# Designing a nanobody against a Cytophagales gliding motility-associated protein

The target is a gliding motility-associated C-terminal domain-containing protein from Cytophagales, possibly just one domain of it.

Target sequence: MTVNGDNINDTWYIKNIEYYPNCRIQVFTRWGNKVYESTGYNEPWNGTYNGKPLPMAAYYYIIDLGMNEKPVSGSITLIK

Starting nanobody, numbered sequentially along the chain: EVQLVESGGGLVQAGGSLRLSCVASGITFGLLVGAWYRQPPGNERDWVATILADVTYYADSVKGRFTVSRDNAKNTLYLQMNSLEPEDTATYYCWDEERDIWGQGTLVTVSS

In silico complex, binder last:
């Protein structure tokens, strides 16, 4: 399964994530501040934190699929 | 130029402990995503642990015995390995996921 952002202007698309309803998703700034978290992906991330748009920057994610395997991690760049 | 250098490997009896270090140079570590892998003799490289910010994940085979951590002031990732077993024998590598850079490895041998 691949997890790549494609369009952050609306919501972050995560390919095949619907097959993992108990996944744990977390997104962080470069400095380690968490800006998104969820169990499952029922309310997709739209690049905001506390109702405010986040700055254009790279953000870092980690996704535990619940499979006892290495979590999926990487970065996503917000573009305006 | 960015380099990762592992150290702390060696020979240890089963039940013993070792602490591995991975020092980065050529960058200021904001080590957001780092990982430890290991390659047992004659086998493929296997995932051991991942750290992002304050979040850690472990392979089932090491959970409860190994702890990954980092010290940003020293640009260093650590792997504390306790209750070592002969099956933990491998060359251990750190990985900077953002830059896709590997260290050269440090050998850990656990004798029975």
């Amino acid at each position: 399964m691949t997890v790549n952002g494609d369009n952050i202007n609306d919501t972050w698309y995560i390919k095949n994530i619907e097959y993992y309803p108990n996944c744990r998703i977390q997104v962080f700034t470069r400095w380690g501040n968490k800006v998104y978290e969820s169990t499952g992906y029922n309310e997709p991330w739209n690049g905001t934190y506390n109702g405010k748009p986040l700055p254009m920057a790279a953000y870092y994610y980690i996704i535990d699929l619940g499979m006892n395997e290495k979590p999926v991690s990487g970065s996503i760049t917000l573009i305006k | 130029e960015v380099q990762l250098v592992e150290s702390g490997g060696g020979l240890v009896q089963a039940g013993g402990s070792l602490r591995l270090s991975c020092v980065a140079s050529g960058i200021t570590f904001g080590l957001l995503v780092g990982a430890w892998y290991r390659q047992p003799p004659g086998n493929e490289r296997d995932w051991v642990a991942t750290i992002l910010a304050d979040v850690t994940y472990y392979a089932d085979s090491v959970k409860g015995r190994f702890t990954v951590s980092r010290d940003n002031a020293k640009n260093t990732l650590y792997l504390q390995m306790n209750s070592l077993e002969p099956e933990d024998t491998a060359t251990y590598y750190c990985w900077d996921e953002e830059r896709d850079i590997w260290g050269q490895g440090t050998l850990v041998t656990v004798s029975s």

Every structure and binding effect described here comes from computation, not measurement.

## CDR3 and CDR1

What happens when E97S shortens a side chain in the nanobody's CDR3? E97 lies against the target's S73 and hydrogen-bonds to it.

The variant is predicted to bind more weakly than the starting design. Serine only grazes S73, and the binder's E98 loses its salt bridge to the target's R30, although the binder's Y37 gains a hydrogen bond to the target's K70. Serine is probably too short to stand in for glutamate here.

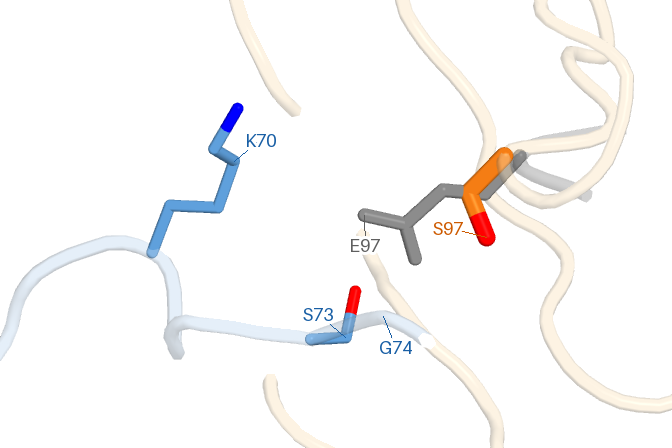
The E97S edit near the target's K70, S73 and G74, with the old side chain in gray, the new one in orange and target residues in blue. Each close-up shows one of several predicted models, with close polar atoms joined by dashes; the text counts only contacts that most of the models share.

How does L32F/T50A fare, enlarging one side chain and trimming another? In CDR1, L32 rests against the target's R30 and Y60, while T50 in CDR2 meets the target's P71.

The predicted effect is strongly negative. The complex cannot be modelled reliably, so there are no new contacts to read. The ring may crowd its site, or alanine may leave a gap, but this pair cannot separate the two.

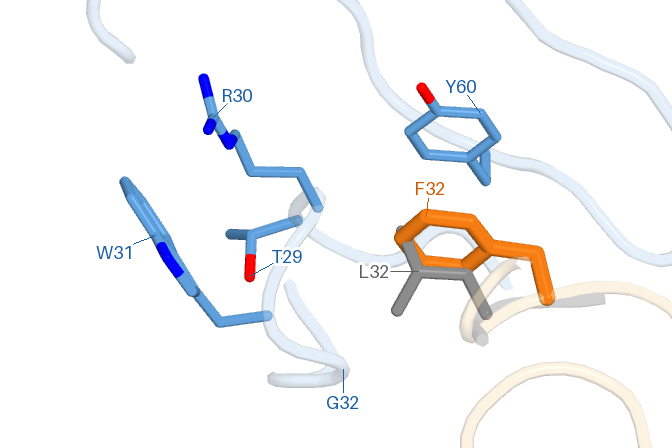
The L32F edit with the target's T29, R30, W31, G32 and Y60.

Suppose L32F is paired with an aromatic in CDR3, as L32F/E97F? This replaces both the leucine touching the target's R30 and Y60 and the glutamate bonded to its S73.

This variant is predicted to bind far more weakly, and its placement on the target is again uncertain. The shared L32F edit is a suspect, but phenylalanine at 97 also has no side-chain group to hydrogen-bond with S73.

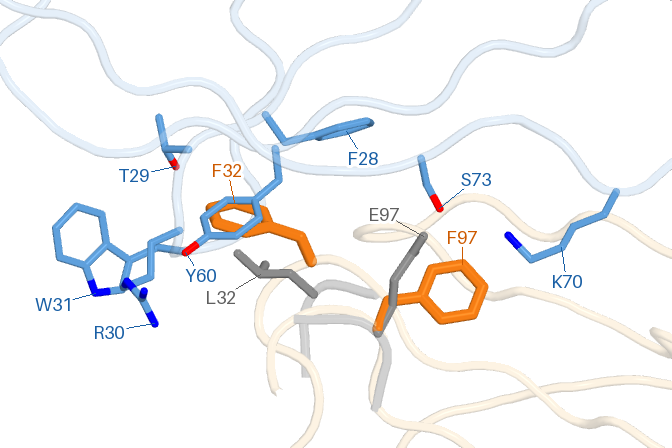
L32F/E97F laid onto the earlier design's pose, with the target's F28, T29, R30, W31, Y60, K70 and S73.

## CDR2 and the flanking loops

Does a residue at the fringe matter? D54I puts a hydrophobic side chain in place of a CDR2 aspartate that only brushes the target's F28.

The edit is predicted to be deleterious. Isoleucine makes no lasting contact with the target, so the contacts explain little. Aspartate often stabilizes tight turns, and it may help shape this loop.

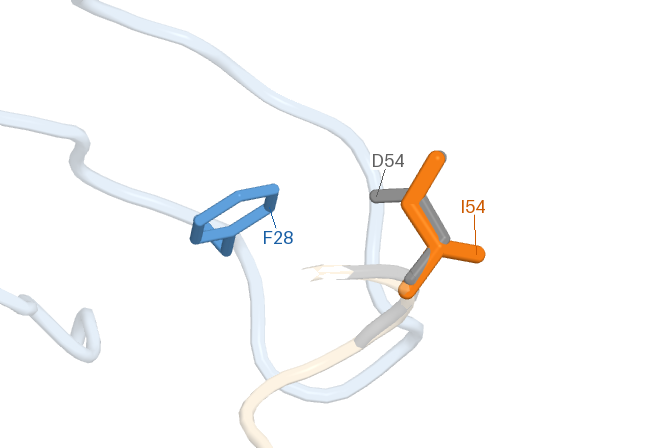
The D54I edit beside the target's F28.

What if D54R/Y57E rearranges the charges in CDR2? D54 skims the target's F28, and Y57 lies across the target's I62, D64 and P71.

Much weaker binding is predicted. R54 hydrogen-bonds to the backbone of the target's G32, but E57 loses I62 and brings a negative charge close to D64. The binder's L52 also leaves the target's Y60. New contacts form from the binder's V55, D60 and W95 to the target's I62, N68 and K70, respectively. Charge repulsion and lost aromatic surface plausibly outweigh these gains, though neither edit is tested alone.

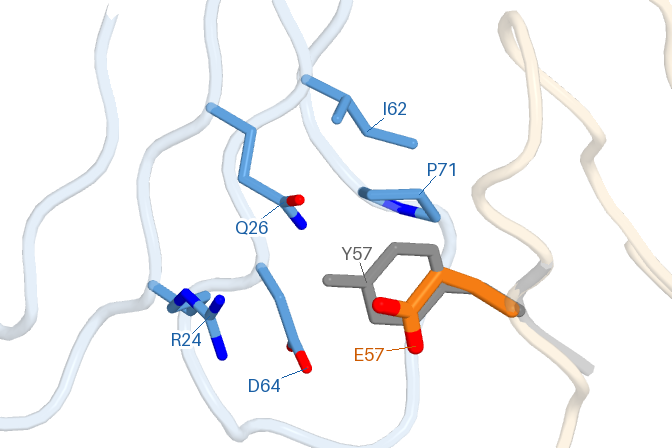
The Y57E edit with the target's R24, Q26, I62, D64 and P71.

How do two nonpolar replacements, L32P/Y57L, compare with the original? They remove the leucine against the target's R30 and Y60 and the tyrosine over its I62, D64 and P71.

The pair is predicted to bind more weakly. L57 keeps the tyrosine's partners, and the binder's V55, D60 and W95 gain the same contacts as in the previous variant. P32, however, has no consistent contact with the target. That loss is a likely cost, although the smaller side chain at 57 may contribute.

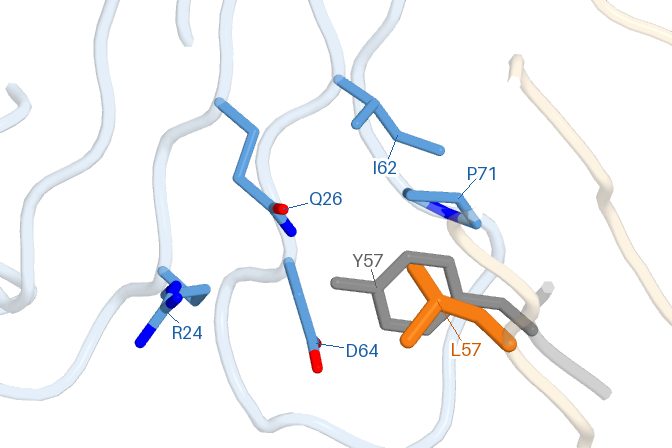
The Y57L edit with the target's R24, Q26, I62, D64 and P71.

How much does one methyl group count? T50S removes it from the threonine that sits against the target's P71.

The predicted effect is negative. Serine makes only glancing contact with the target's K70 and P71. The binder's E97 also loses its close fit against the target's S73, while the binder's W95 gains contact with K70. The methyl probably fills space beside the proline ring.

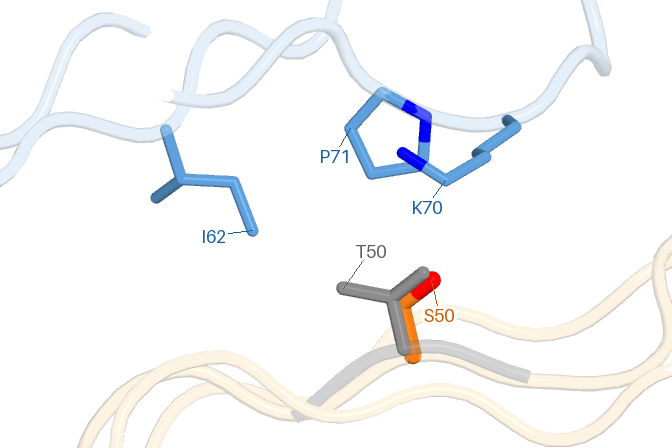
The T50S edit with the target's I62, K70 and P71.

What about A53G/E97Y? In CDR2, A53 nestles against the target's F28 and G32, and in CDR3, E97 bonds to the target's S73.

The combination is predicted to be highly deleterious, and no trustworthy arrangement of the complex emerges. Glycine may loosen CDR2, and tyrosine may be too bulky beside S73, but the blame cannot be divided.

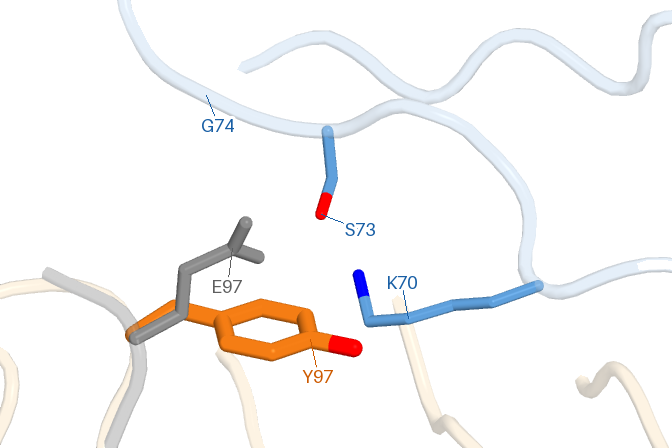
The E97Y edit laid onto the earlier design's pose, with the target's K70, S73 and G74.

What does an extra carbon do in V55L? The binder's V55 leans on the target's F28.

This variant is predicted to bind more weakly, so the starting nanobody remains the best design so far. Leucine still touches F28, and the binder's D60 and K63 gain hydrogen bonds to the target's N68. However, the binder's L52 loses the target's Y60 and Y61, and its A53 loses the target's G32. The longer side chain seems to nudge CDR2 out of place.

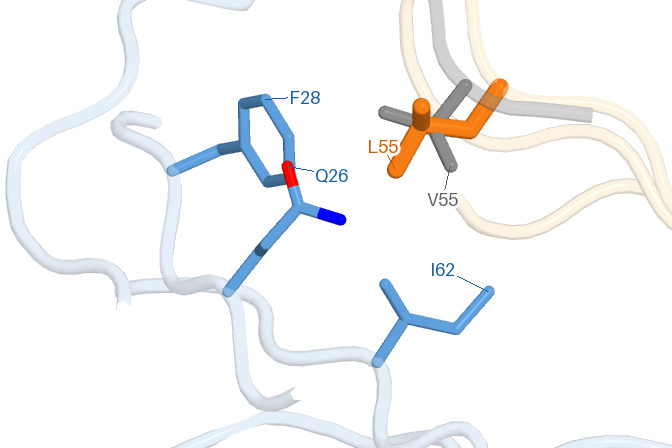
The V55L edit with the target's Q26, F28 and I62.

## Along CDR1

What follows when F29D exchanges a CDR1 ring for an acid? F29 has no persistent contact with the target.

The variant is predicted to bind more tightly and becomes the best design so far. D29 settles against the target's R30, forming a salt bridge and a hydrogen bond through its own backbone. The gain likely comes from giving that arginine another oppositely charged partner.

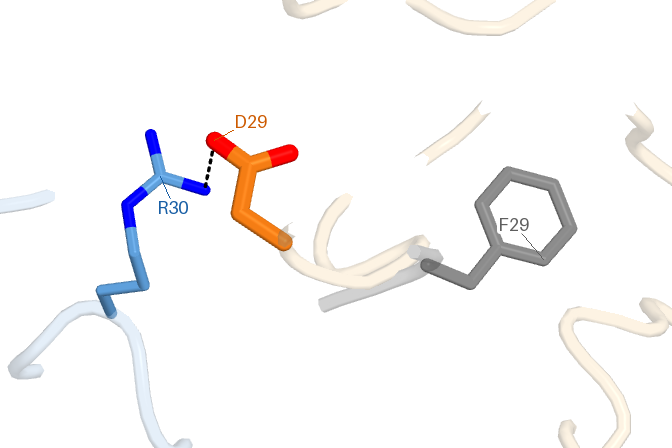
The F29D edit and the target's R30, with the old binder laid onto the new pose.

With D29 in place, how does L32W/T50S behave? It alters the leucine against the target's R30 and Y60 and the threonine against its P71.

The predicted effect is strongly negative. W32 fails to hold any contact, and S50 merely grazes the target's K70. The binder's Y37 loses its fit against K70, though the binder's V33 now meets the target's Y60. T50S alone was less costly in the starting design, which suggests that tryptophan adds to the damage, perhaps because it cannot fit where leucine does.

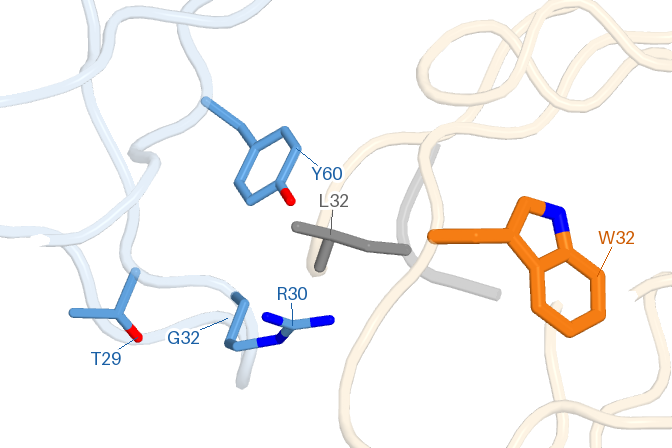
The L32W edit with the target's T29, R30, G32 and Y60.

What does V33L do one position along? The binder's V33 only just reaches the target's Y60 and S73.

The edit is predicted to be beneficial and joins F29D in the best design so far. L33 lies against the target's S73 and G74. Glycine has no side chain to cover its stretch of strand, and leucine's extra reach probably fills that space. Valine to leucine can thus help or hurt depending on the room available.

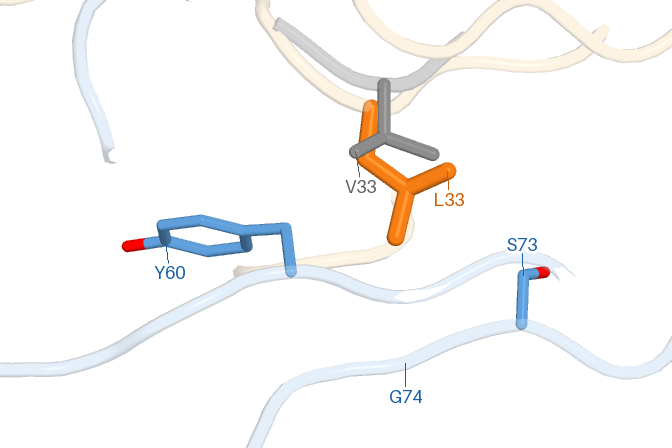
The V33L edit with the target's Y60, S73 and G74.

## Polar side chains in CDR3

Does the choice of basic residue matter in R99K? The binder's R99 holds its positive charge near the target's R30, which is also positive.

The edit is predicted to be neutral and is not kept. Lysine makes no regular contact with the target. The close approach of like charges disappears without a benefit, suggesting that it costs little.

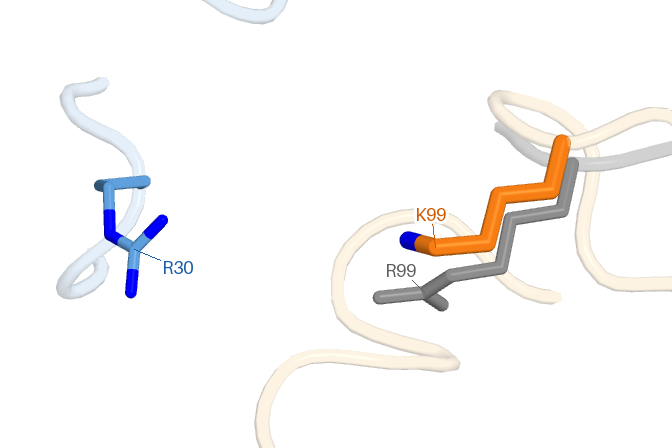
The R99K edit near the target's R30.

What happens when E97N substitutes a short amide? In the best design so far, E97 forms a salt bridge with the target's K70 as well as touching and hydrogen-bonding to its S73.

Predicted binding is about the same, and glutamate stays. N97 only brushes the target's S73 and G74, while the binder's Y37 switches from resting against K70 to hydrogen-bonding with it. That bond may offset the losses, but it also appeared with E97S, so the contacts do not fully explain the difference.

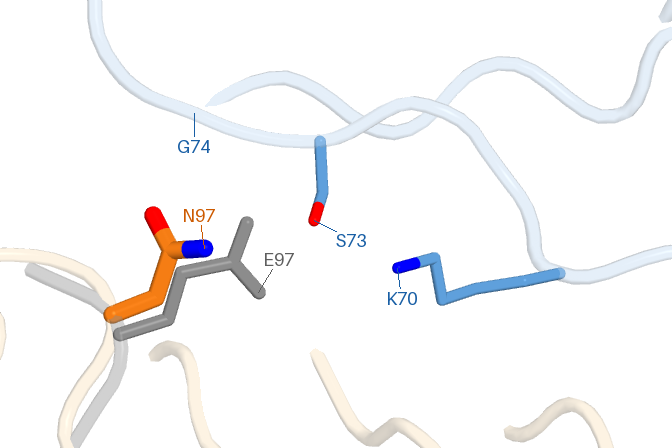
The E97N edit with the target's K70, S73 and G74.

And a longer amide together with a CDR1 edit, L31F/E97Q? L31 has no stable target contact, whereas E97 engages the target's K70 and S73.

The pair is predicted to bind more tightly, and both edits enter the best design so far. Q97 gives up the salt bridge but hydrogen-bonds to both the side chain and the backbone of S73. The binder's Y37 again trades its close fit with K70 for a hydrogen bond. The target's R30 gains a backbone hydrogen bond from the binder's G30 and closer contact with the binder's E98.

Glutamine has glutamate's reach and can also donate hydrogen bonds, which may suit S73. F31 stays clear of the target but could reshape CDR1, so neither edit can claim the gain alone.

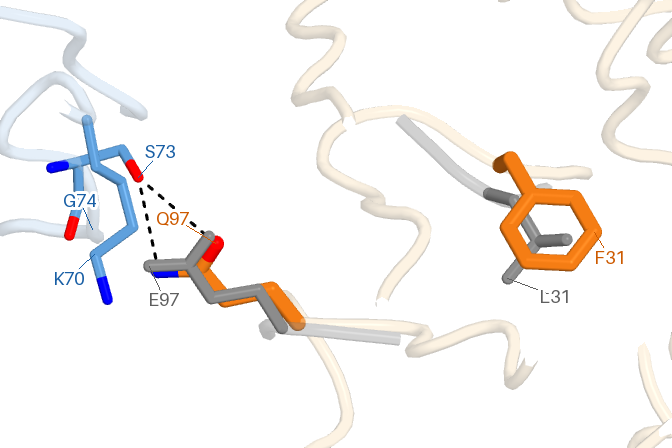
The E97Q edit of L31F/E97Q, with the target's K70, S73 and G74.

## The hydrophobic face of CDR2

How does L52I/Y57W affect this face? L52 sits among the target's F28, Y60, Y61 and I62, and Y57 covers its I62, D64 and P71.

The variant is predicted to bind far more weakly and is set aside. I52 loses Y61, and the binder's L33 loses the target's G74. W57 keeps I62 and P71 and hydrogen-bonds to D64. Different branching at 52, a larger ring at 57, or both may disturb the fit.

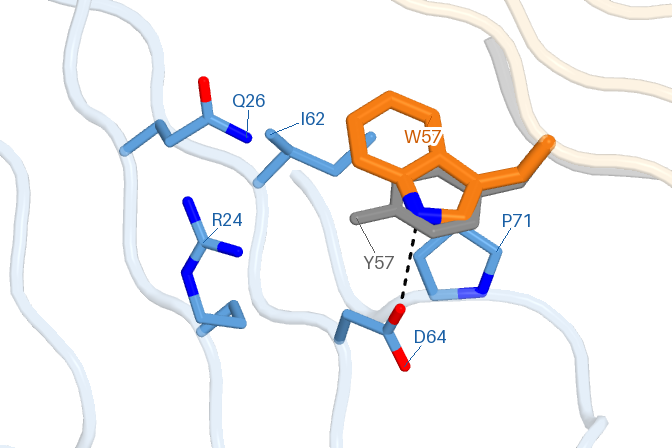
The Y57W edit with the target's R24, Q26, I62, D64 and P71.

## What the target wants from a binder

The best design overall carries F29D/L31F/V33L/E97Q. It is predicted to bind far more tightly than the starting nanobody, with a confidently modelled interface.

Final sequence: EVQLVESGGGLVQAGGSLRLSCVASGITDGFLLGAWYRQPPGNERDWVATILADVTYYADSVKGRFTVSRDNAKNTLYLQMNSLEPEDTATYYCWDQERDIWGQGTLVTVSS

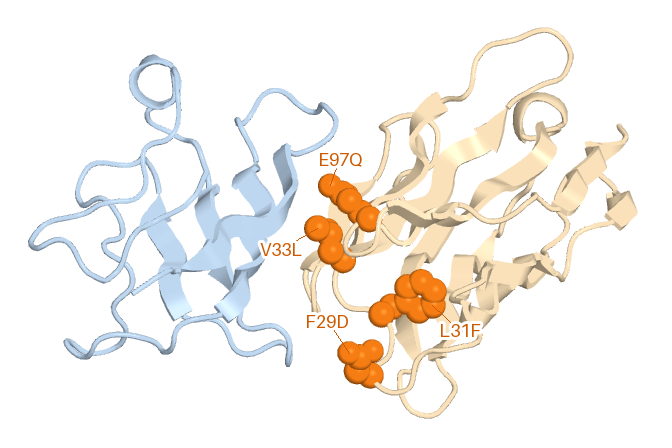
The whole final complex, with the target in pale blue, the binder in pale orange and side chains that differ from the start as orange spheres.

The predictions favor keeping the binder's L52, A53, V55 and Y57 over the largely hydrophobic surface formed by the target's F28, Y60, Y61, I62 and P71. They also favor threonine at binder position 50, beside P71, and aspartate at 54. The framework residues W47 and Y37, never edited here, engage the target's loop around K70.

Around the target's R30, the favored arrangement is acidic side chains at binder positions 29 and 98, with leucine at 32. In the final model, D29 also touches the target's W31, and E98 hydrogen-bonds to its Y60. By the target's S73 and G74, the predictions favor leucine at 33 and a long polar side chain at 97, with glutamine doing best when accompanied by F31. Binder position 99 accepts arginine or lysine.

The predictions argue against serine at binder positions 50 or 97, isoleucine at 54 and leucine at 55. On the less certain evidence of paired edits, they also disfavor aromatics at 32 or 97, proline at 32, an acid facing the target's D64, and reshaping the side chains at 52 and 57.